# A minibinder for DMP19, side chain by side chain

## The helices and loops at the interface

We began with a helical minibinder of 93 residues, set against a DNA mimic protein DMP19 C-terminal domain-containing protein from Bacteroidota.

Target sequence: MQQDEQRKAFDDYSYKLVEKLFSQHEGKLDKLSEKEQEVVRIWRLEADMYNGGFLQYFCNWGYDNFLETQKILQQLGAVKCLQIITEYESTIAVVQDDERLTALWDIPKYLGDYLTVEQEQRLEELDNLYWDNPDDLQLLCYNYYLKPNE

Starting design: FKRPMSAFALGIYLVDVYHHQMENGPFEVGDITEEEKKEELERFKEELEKALEEAKKEGIDLEELAESALEYAEARGEKEAAEFAKSQLEKVQ

Predicted starting complex, target first:
């Protein structure tokens, strides 16, 4: 199987898991196996990263989801993607104790009070670096979740 | 460059995010308040409208997008989100 077919096979697999979660389990993630849950978490990361970037991902899913996703990227060997999202979160974490925050989606409203222009430019760079797909994440996921042993 | 989502997947995704926020509240502590529920509902409405407008530009199936959002919102018991998705589906049918 060629690499493009392998990437597509993973994408198809992840869509089927999302359909299964929806149609059979009422969206309850804990009804899936551990590996299936990991694939859904990768799907959520990818959906937000390619729709808006890391800030959208973080504001939608929160810190606990971010921690679980870091563990999964480490397991996959997606070290460049892991470094990117880790630097992004560490940069925006400066806002976390702002008393004006009443929800995660308040972060974009106040983040600019804490960041220099250079830091804001770096965050844009981090999104662009992720969008370059530097680990070939779909291929890593195919090899980890779908490739037959032996 | 950005990877496209299917109409079906996009509808599920928008509701998946909304439902997560409704269950967990801001910062994932304490029960979500009525004001926070209202804000999350308005965000869902805005995101679904934006998704439909972008789908129109990209040639993505508008009916499938709205229908998947409706079906998933109903399955999760999100009545207000389902009502809004239904109104959007009726506009594109």
């Amino acid at each position: 199987m060629q690499q493009d077919e392998q990437r597509k096979a993973f994408d198809d697999y992840s869509y089927k898991l999302v359909e299964k979660l929806f149609s059979q389990h009422e969206g309850k993630l804990d009804k899936l196996s551990e590996k299936e849950q990991e694939v859904v978490r990768i799907w959520r990361l990818e959906a937000d990263m390619y729709n808006g970037g890391f800030l959208q991902y973080f504001c939608n899913w929160g810190y606990d989801n971010f921690l679980e996703t870091q563990k999964i990227l480490q397991q996959l060997g997606a070290v460049k993607c892991l470094q990117i999202i880790t630097e992004y979160e560490s940069t925006i974490a400066v806002v976390q104790d702002d008393e004006r925050l009443t929800a995660l989606w308040d972060i974009p409203k106040y983040l600019g009070d804490y960041l220099t222009v250079e830091q804001e430019q770096r965050l844009e760079e981090l999104d662009n670096l992720y969008w370059d797909n530097p680990d070939d994440l779909q291929l890593l996921c195919y090899n980890y979740y779908l490739k037959p042993n032996e | 460059f950005k990877r496209p989502m299917s109409a079906f997947a996009l509808g599920i995704y928008l509701v998946d995010v909304y439902h997560h926020q409704m269950e967990n509240g801001p910062f994932e502590v304490g029960d979500i308040t009525e004001e926070e529920k209202k804000e999350e509902l308005e965000r869902f409405k805005e995101e679904l409208e934006k998704a439909l407008e972008e789908a129109k530009k990209e040639g993505i199936d508008l009916e499938e997008l709205a229908e998947s959002a409706l079906e998933y919102a109903e399955a999760r018991g999100e009545k207000e989100a389902a009502e809004f998705a239904k109104s959007q589906l009726e506009k594109v049918q």

Every structure and outcome here was predicted by computer, and none was tested in the laboratory.

The binder's first helix ran through the middle of the interface, where Y13 hydrogen-bonded to target D48 and N60, and D16 formed a salt bridge with target R44. In the loop before it, R3 paired with target D11 and E46. In the loop after it, P26 and F27 lay on the target's stretch from L101 to L104. The second helix touched target W105, and the third covered target F22.

## The first and third helices

The first edit, V17N in the first helix, was predicted to weaken binding. V17 had rested against target N60 and W61, and with asparagine the binder could not be placed reliably. A polar amide was probably a poor replacement for a hydrophobic group beside tryptophan.

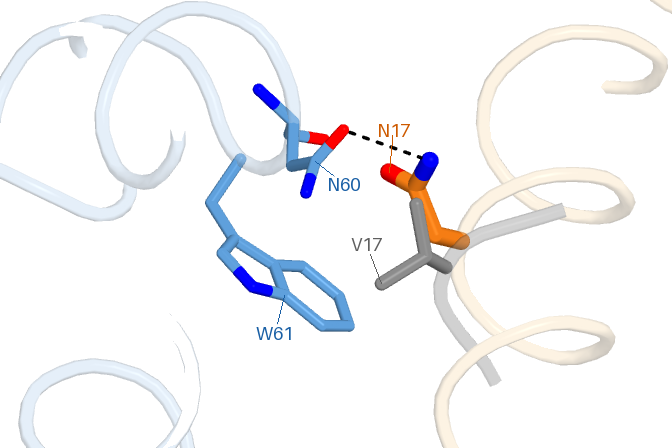
V17N beside target N60 and W61, with the old side chain in gray, the new one in orange and target residues in blue. The close-ups each come from a single predicted structure, whose polar contacts are dashed; a bond that most other predictions lack is treated as absent in the text.

One turn along, H20K also scored below the start. The histidine had leaned on target W61, while the lysine design gave no dependable structure. A flexible, charged chain may have been unable to stand in for a flat ring.

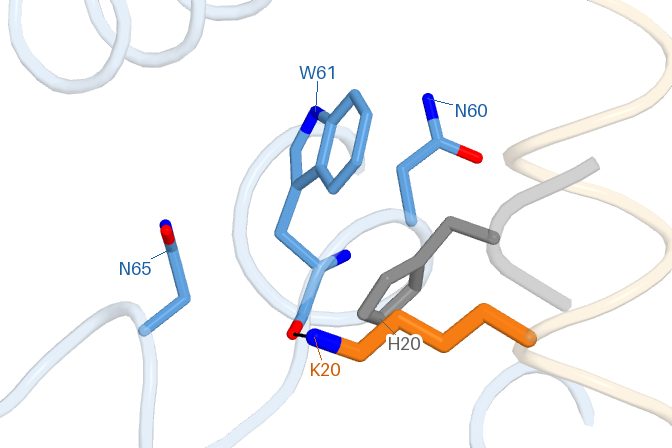
H20K with target N60, W61 and N65.

Earlier in that helix, A9V was computed to be unfavorable. Alanine had sat against target Y15, possibly with too little room for a branched side chain, though the new complex was too uncertain to show a clash.

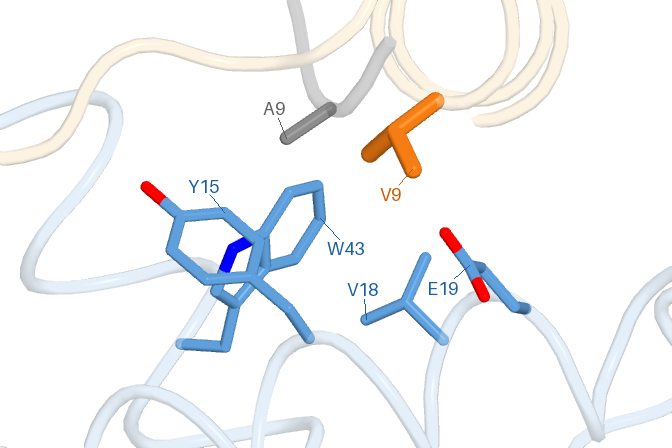
A9V among target Y15, V18, E19 and W43.

The design with I12H was predicted to bind worse. Isoleucine had made a hydrophobic contact from the first helix to target V18. The binder's position became doubtful, and a polar ring plausibly suited that patch less well.

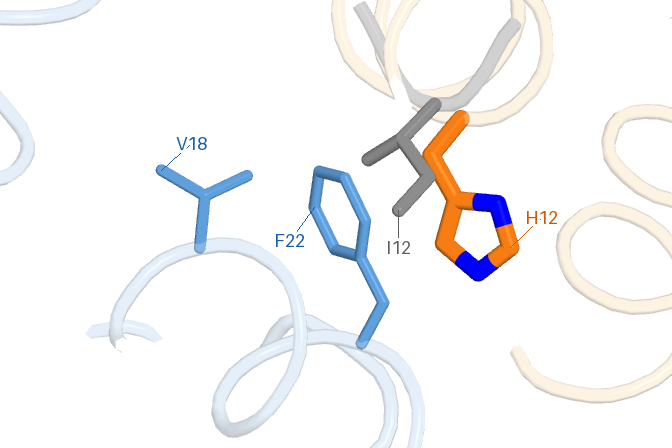
I12H with target V18 and F22.

In the third helix, E71W scored below the start. The glutamate had lain against target F22. Tryptophan can pair well with phenylalanine, but no trustworthy arrangement emerged, perhaps because of its bulk.

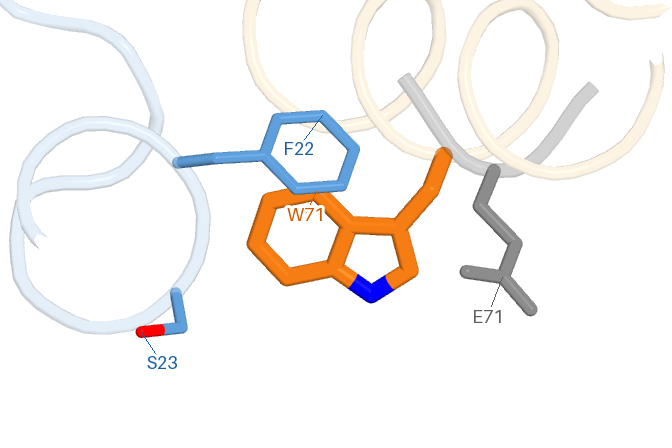
E71W near target F22 and S23.

Back in the first helix, F8E was predicted to tighten binding, and this became the working design. Phenylalanine had rested on target E19, whereas glutamate lay against target Y15 and hydrogen-bonded to it. That bond may have outweighed both the like charge of nearby target E19 and the lost contact between binder I12 and target V18.

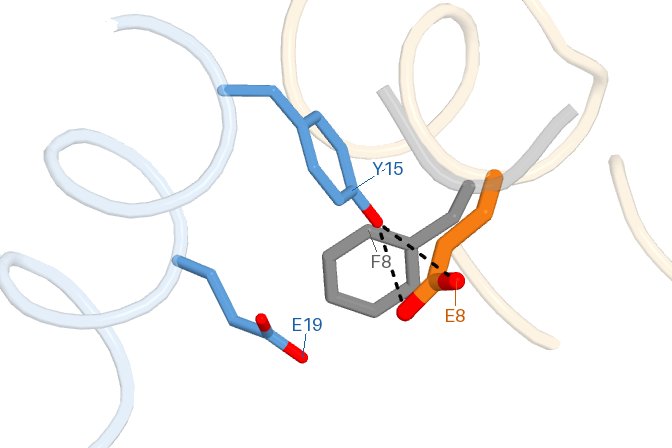
F8E with target Y15 and E19.

## The flanking loops and the third helix

Added to F8E, R3I was computed to be unfavorable. This loop arginine had formed salt bridges with target D11 and E46 and leaned on target Y50, while isoleucine held no stable contact. The backbone hydrogen bond between binder P26 and target L104 also disappeared. Losing the charge pairs was the likely cost.

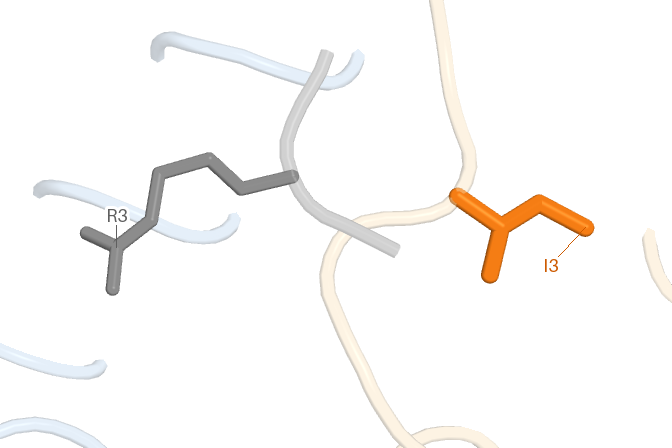
R3I, with the old binder laid onto the new pose and no target residue close enough to draw.

In the loop after the first helix, E28H scored level with the working design and was not kept. Glutamate had touched target G62 and L104. Histidine touched target W61 and L104 and hydrogen-bonded to the backbone of target N60, so a new hydrogen bond did not guarantee a gain.

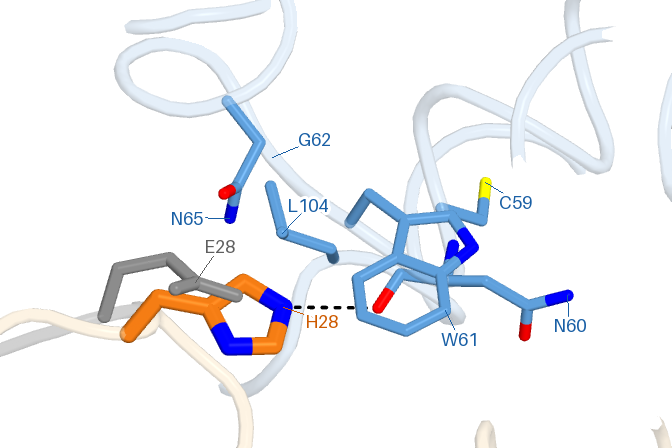
E28H with target N60, W61, G62 and L104.

The design with Y72L, in the third helix, was predicted to bind more weakly. Both side chains met target F22, so the contacts alone did not explain it. An aromatic ring may simply have fitted better.

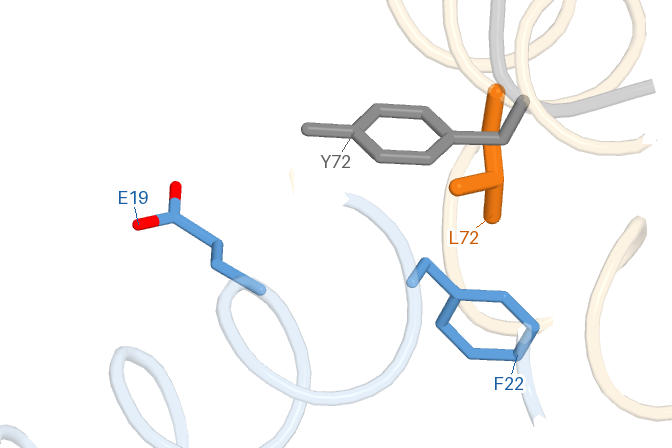
Y72L beside target E19 and F22.

In the opening loop, R3V scored far below the working design. No reliable complex was obtained, but valine, like isoleucine, lacked the charge and reach that had probably let arginine hold target D11 and E46.

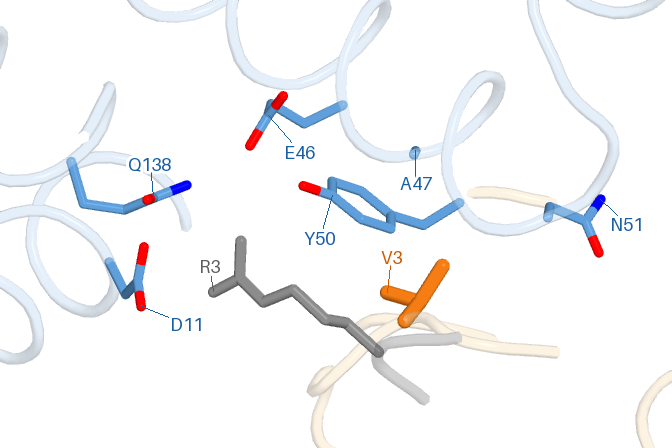
R3V with target D11, E46, Y50 and Q138.

## Around target W61 and F22

With H20V in the first helix, the design was predicted to bind far worse. The ring that had lain on target W61 was gone, and the binder's placement became uncertain. As with lysine, the result suggested a preference for an aromatic side chain.

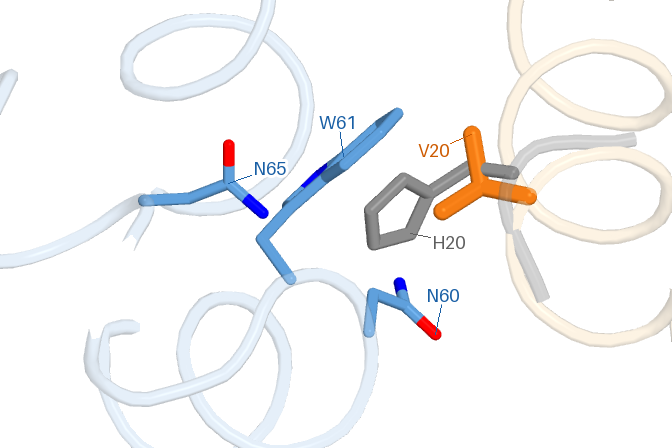
H20V with target N60, W61 and N65.

H20Y left predicted binding about the same, so histidine stayed. Tyrosine preserved the contact with target W61 and added a hydrogen bond to target N65, while binder P26 lost its backbone bond to target L104. One ring apparently served as well as the other.

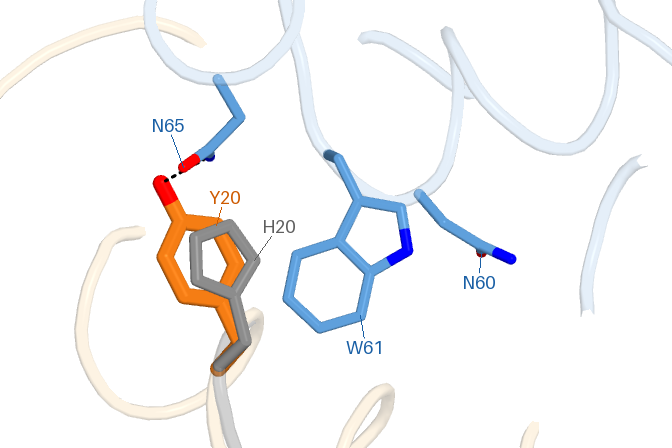
H20Y with target N60, W61 and N65.

In the third helix, R76A was computed to be strongly favorable, and it joined F8E in the working design. Arginine had lain across target F22, E26 and G27, hydrogen-bonding to the backbone of that glutamate. Alanine kept only the contact with target F22.

The first helix, however, gained contacts. Its V15 reached target F22, and its H19 took over both the contact with target G27 and the backbone bond to target E26. The long arginine had perhaps been keeping that helix from settling.

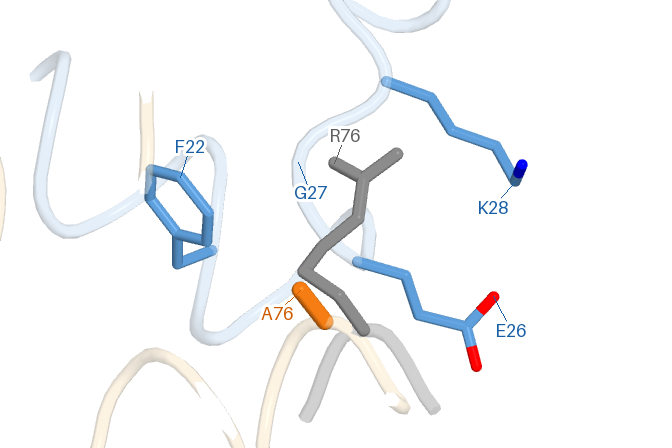
R76A with target F22, E26, G27 and K28.

On this new background, H20Y scored about even with the working design and was set aside. Tyrosine again kept histidine's contact with target W61 and bonded to target N65. Elsewhere, binder F1 met target N51, while binder E28 came near the like charge of target D64.

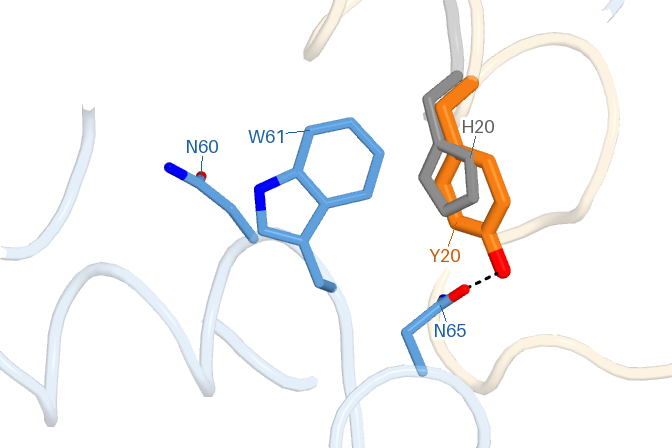
H20Y in the design carrying R76A, with target N60, W61 and N65.

H20V on the same background was predicted to weaken binding. This time valine visibly touched target W61, as histidine had. Binder F1 and E28 made the same approaches as in the tyrosine design, and binder K2 gained a salt bridge with target D132. Merely touching the tryptophan seemed insufficient without a ring's broad face.

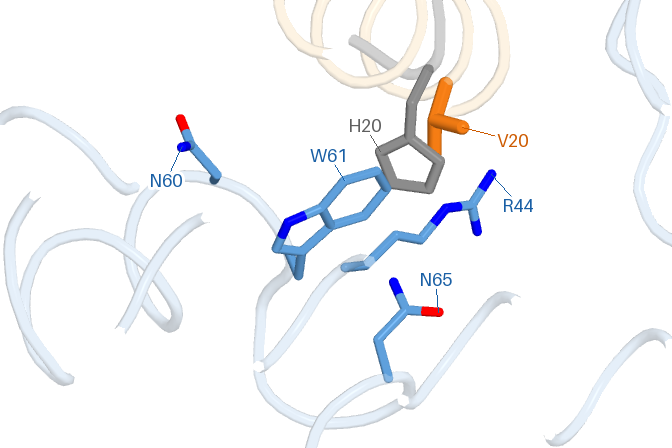
H20V in the design carrying R76A, with target R44, N60, W61 and N65.

## The first helix and its neighboring loops

The design combining R3F and D16L scored far below the working design. In the loop, phenylalanine stayed on target Y50 but lost arginine's salt bridges to target D11 and E46 and its hydrogen bond to target Q138. In the helix, leucine lay among target F22, W43, R44 and W61, without aspartate's salt bridge to that arginine. Hydrophobic contact apparently failed to replace the charge pairs, although the cost could not be divided between the edits.

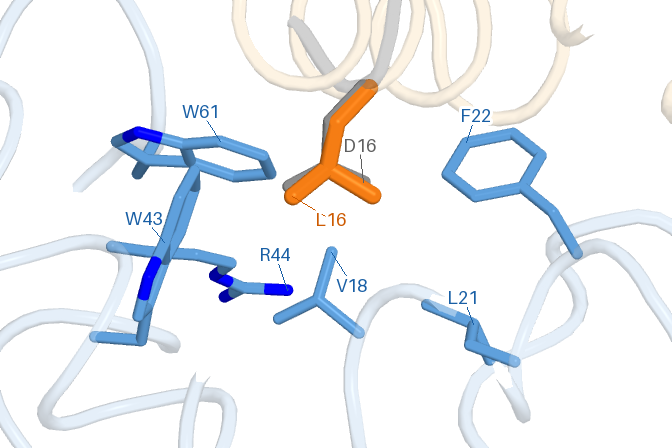
D16L among target F22, W43, R44 and W61.

With I12L and E28G together, the design was predicted to bind more tightly, and both were kept. In the first helix, isoleucine had touched target Y15 and F22, and leucine reached target V18 and E19 as well. In the loop, glutamate had rested on target W61, whereas glycine only grazed target L104.

Elsewhere, binder R3 and H20 gained hydrogen bonds to target Y50 and N65 respectively, binder H19 met target F22, and binder M5 left target A47. A better hydrophobic fit or less negative charge near target D64 could have helped, but neither edit was tried alone.

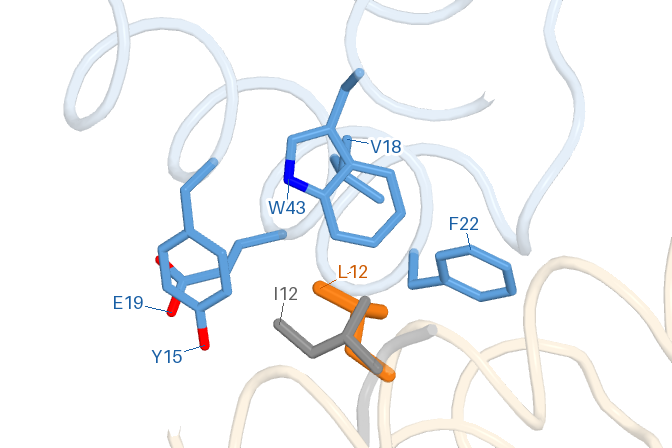
I12L among target Y15, V18, E19, F22 and W43.

## The whole interface

The best design carried F8E, I12L, E28G and R76A. It scored far above the start, and its interface was predicted with confidence.

Final design: FKRPMSAEALGLYLVDVYHHQMENGPFGVGDITEEEKKEELERFKEELEKALEEAKKEGIDLEELAESALEYAEAAGEKEAAEFAKSQLEKVQ

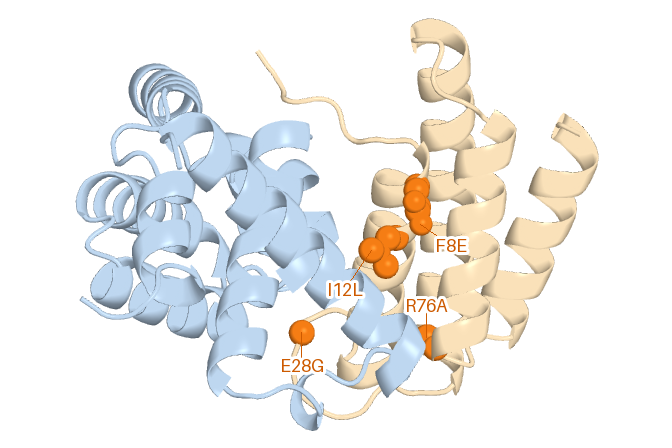
The final complex, with the target in pale blue, the binder in pale orange and side chains that differ from the start as orange spheres.

So what did this target want? The predictions favored a first helix with a small residue at binder position 9, aliphatic side chains at 12 and 17, and histidine or tyrosine at 20 against target W61. They preferred glutamate to phenylalanine at 8, within bonding reach of target Y15. Around target F22, they favored tyrosine at binder position 72 and alanine at 76, which seemed to leave room for binder V15 and H19.

They also favored arginine at binder position 3, facing target E46. Aspartate at 16 opposite target R44, leucine at 12 and glycine at 28 were supported only by paired edits. Binder Y13, P26 and F27 contacted the target in both the starting and final designs but were never varied.

The predictions argued against trading salt bridges for hydrophobic groups, putting polar side chains at binder positions 12 or 17, removing the rings at 20 or 72, and adding bulk at 9 or 71.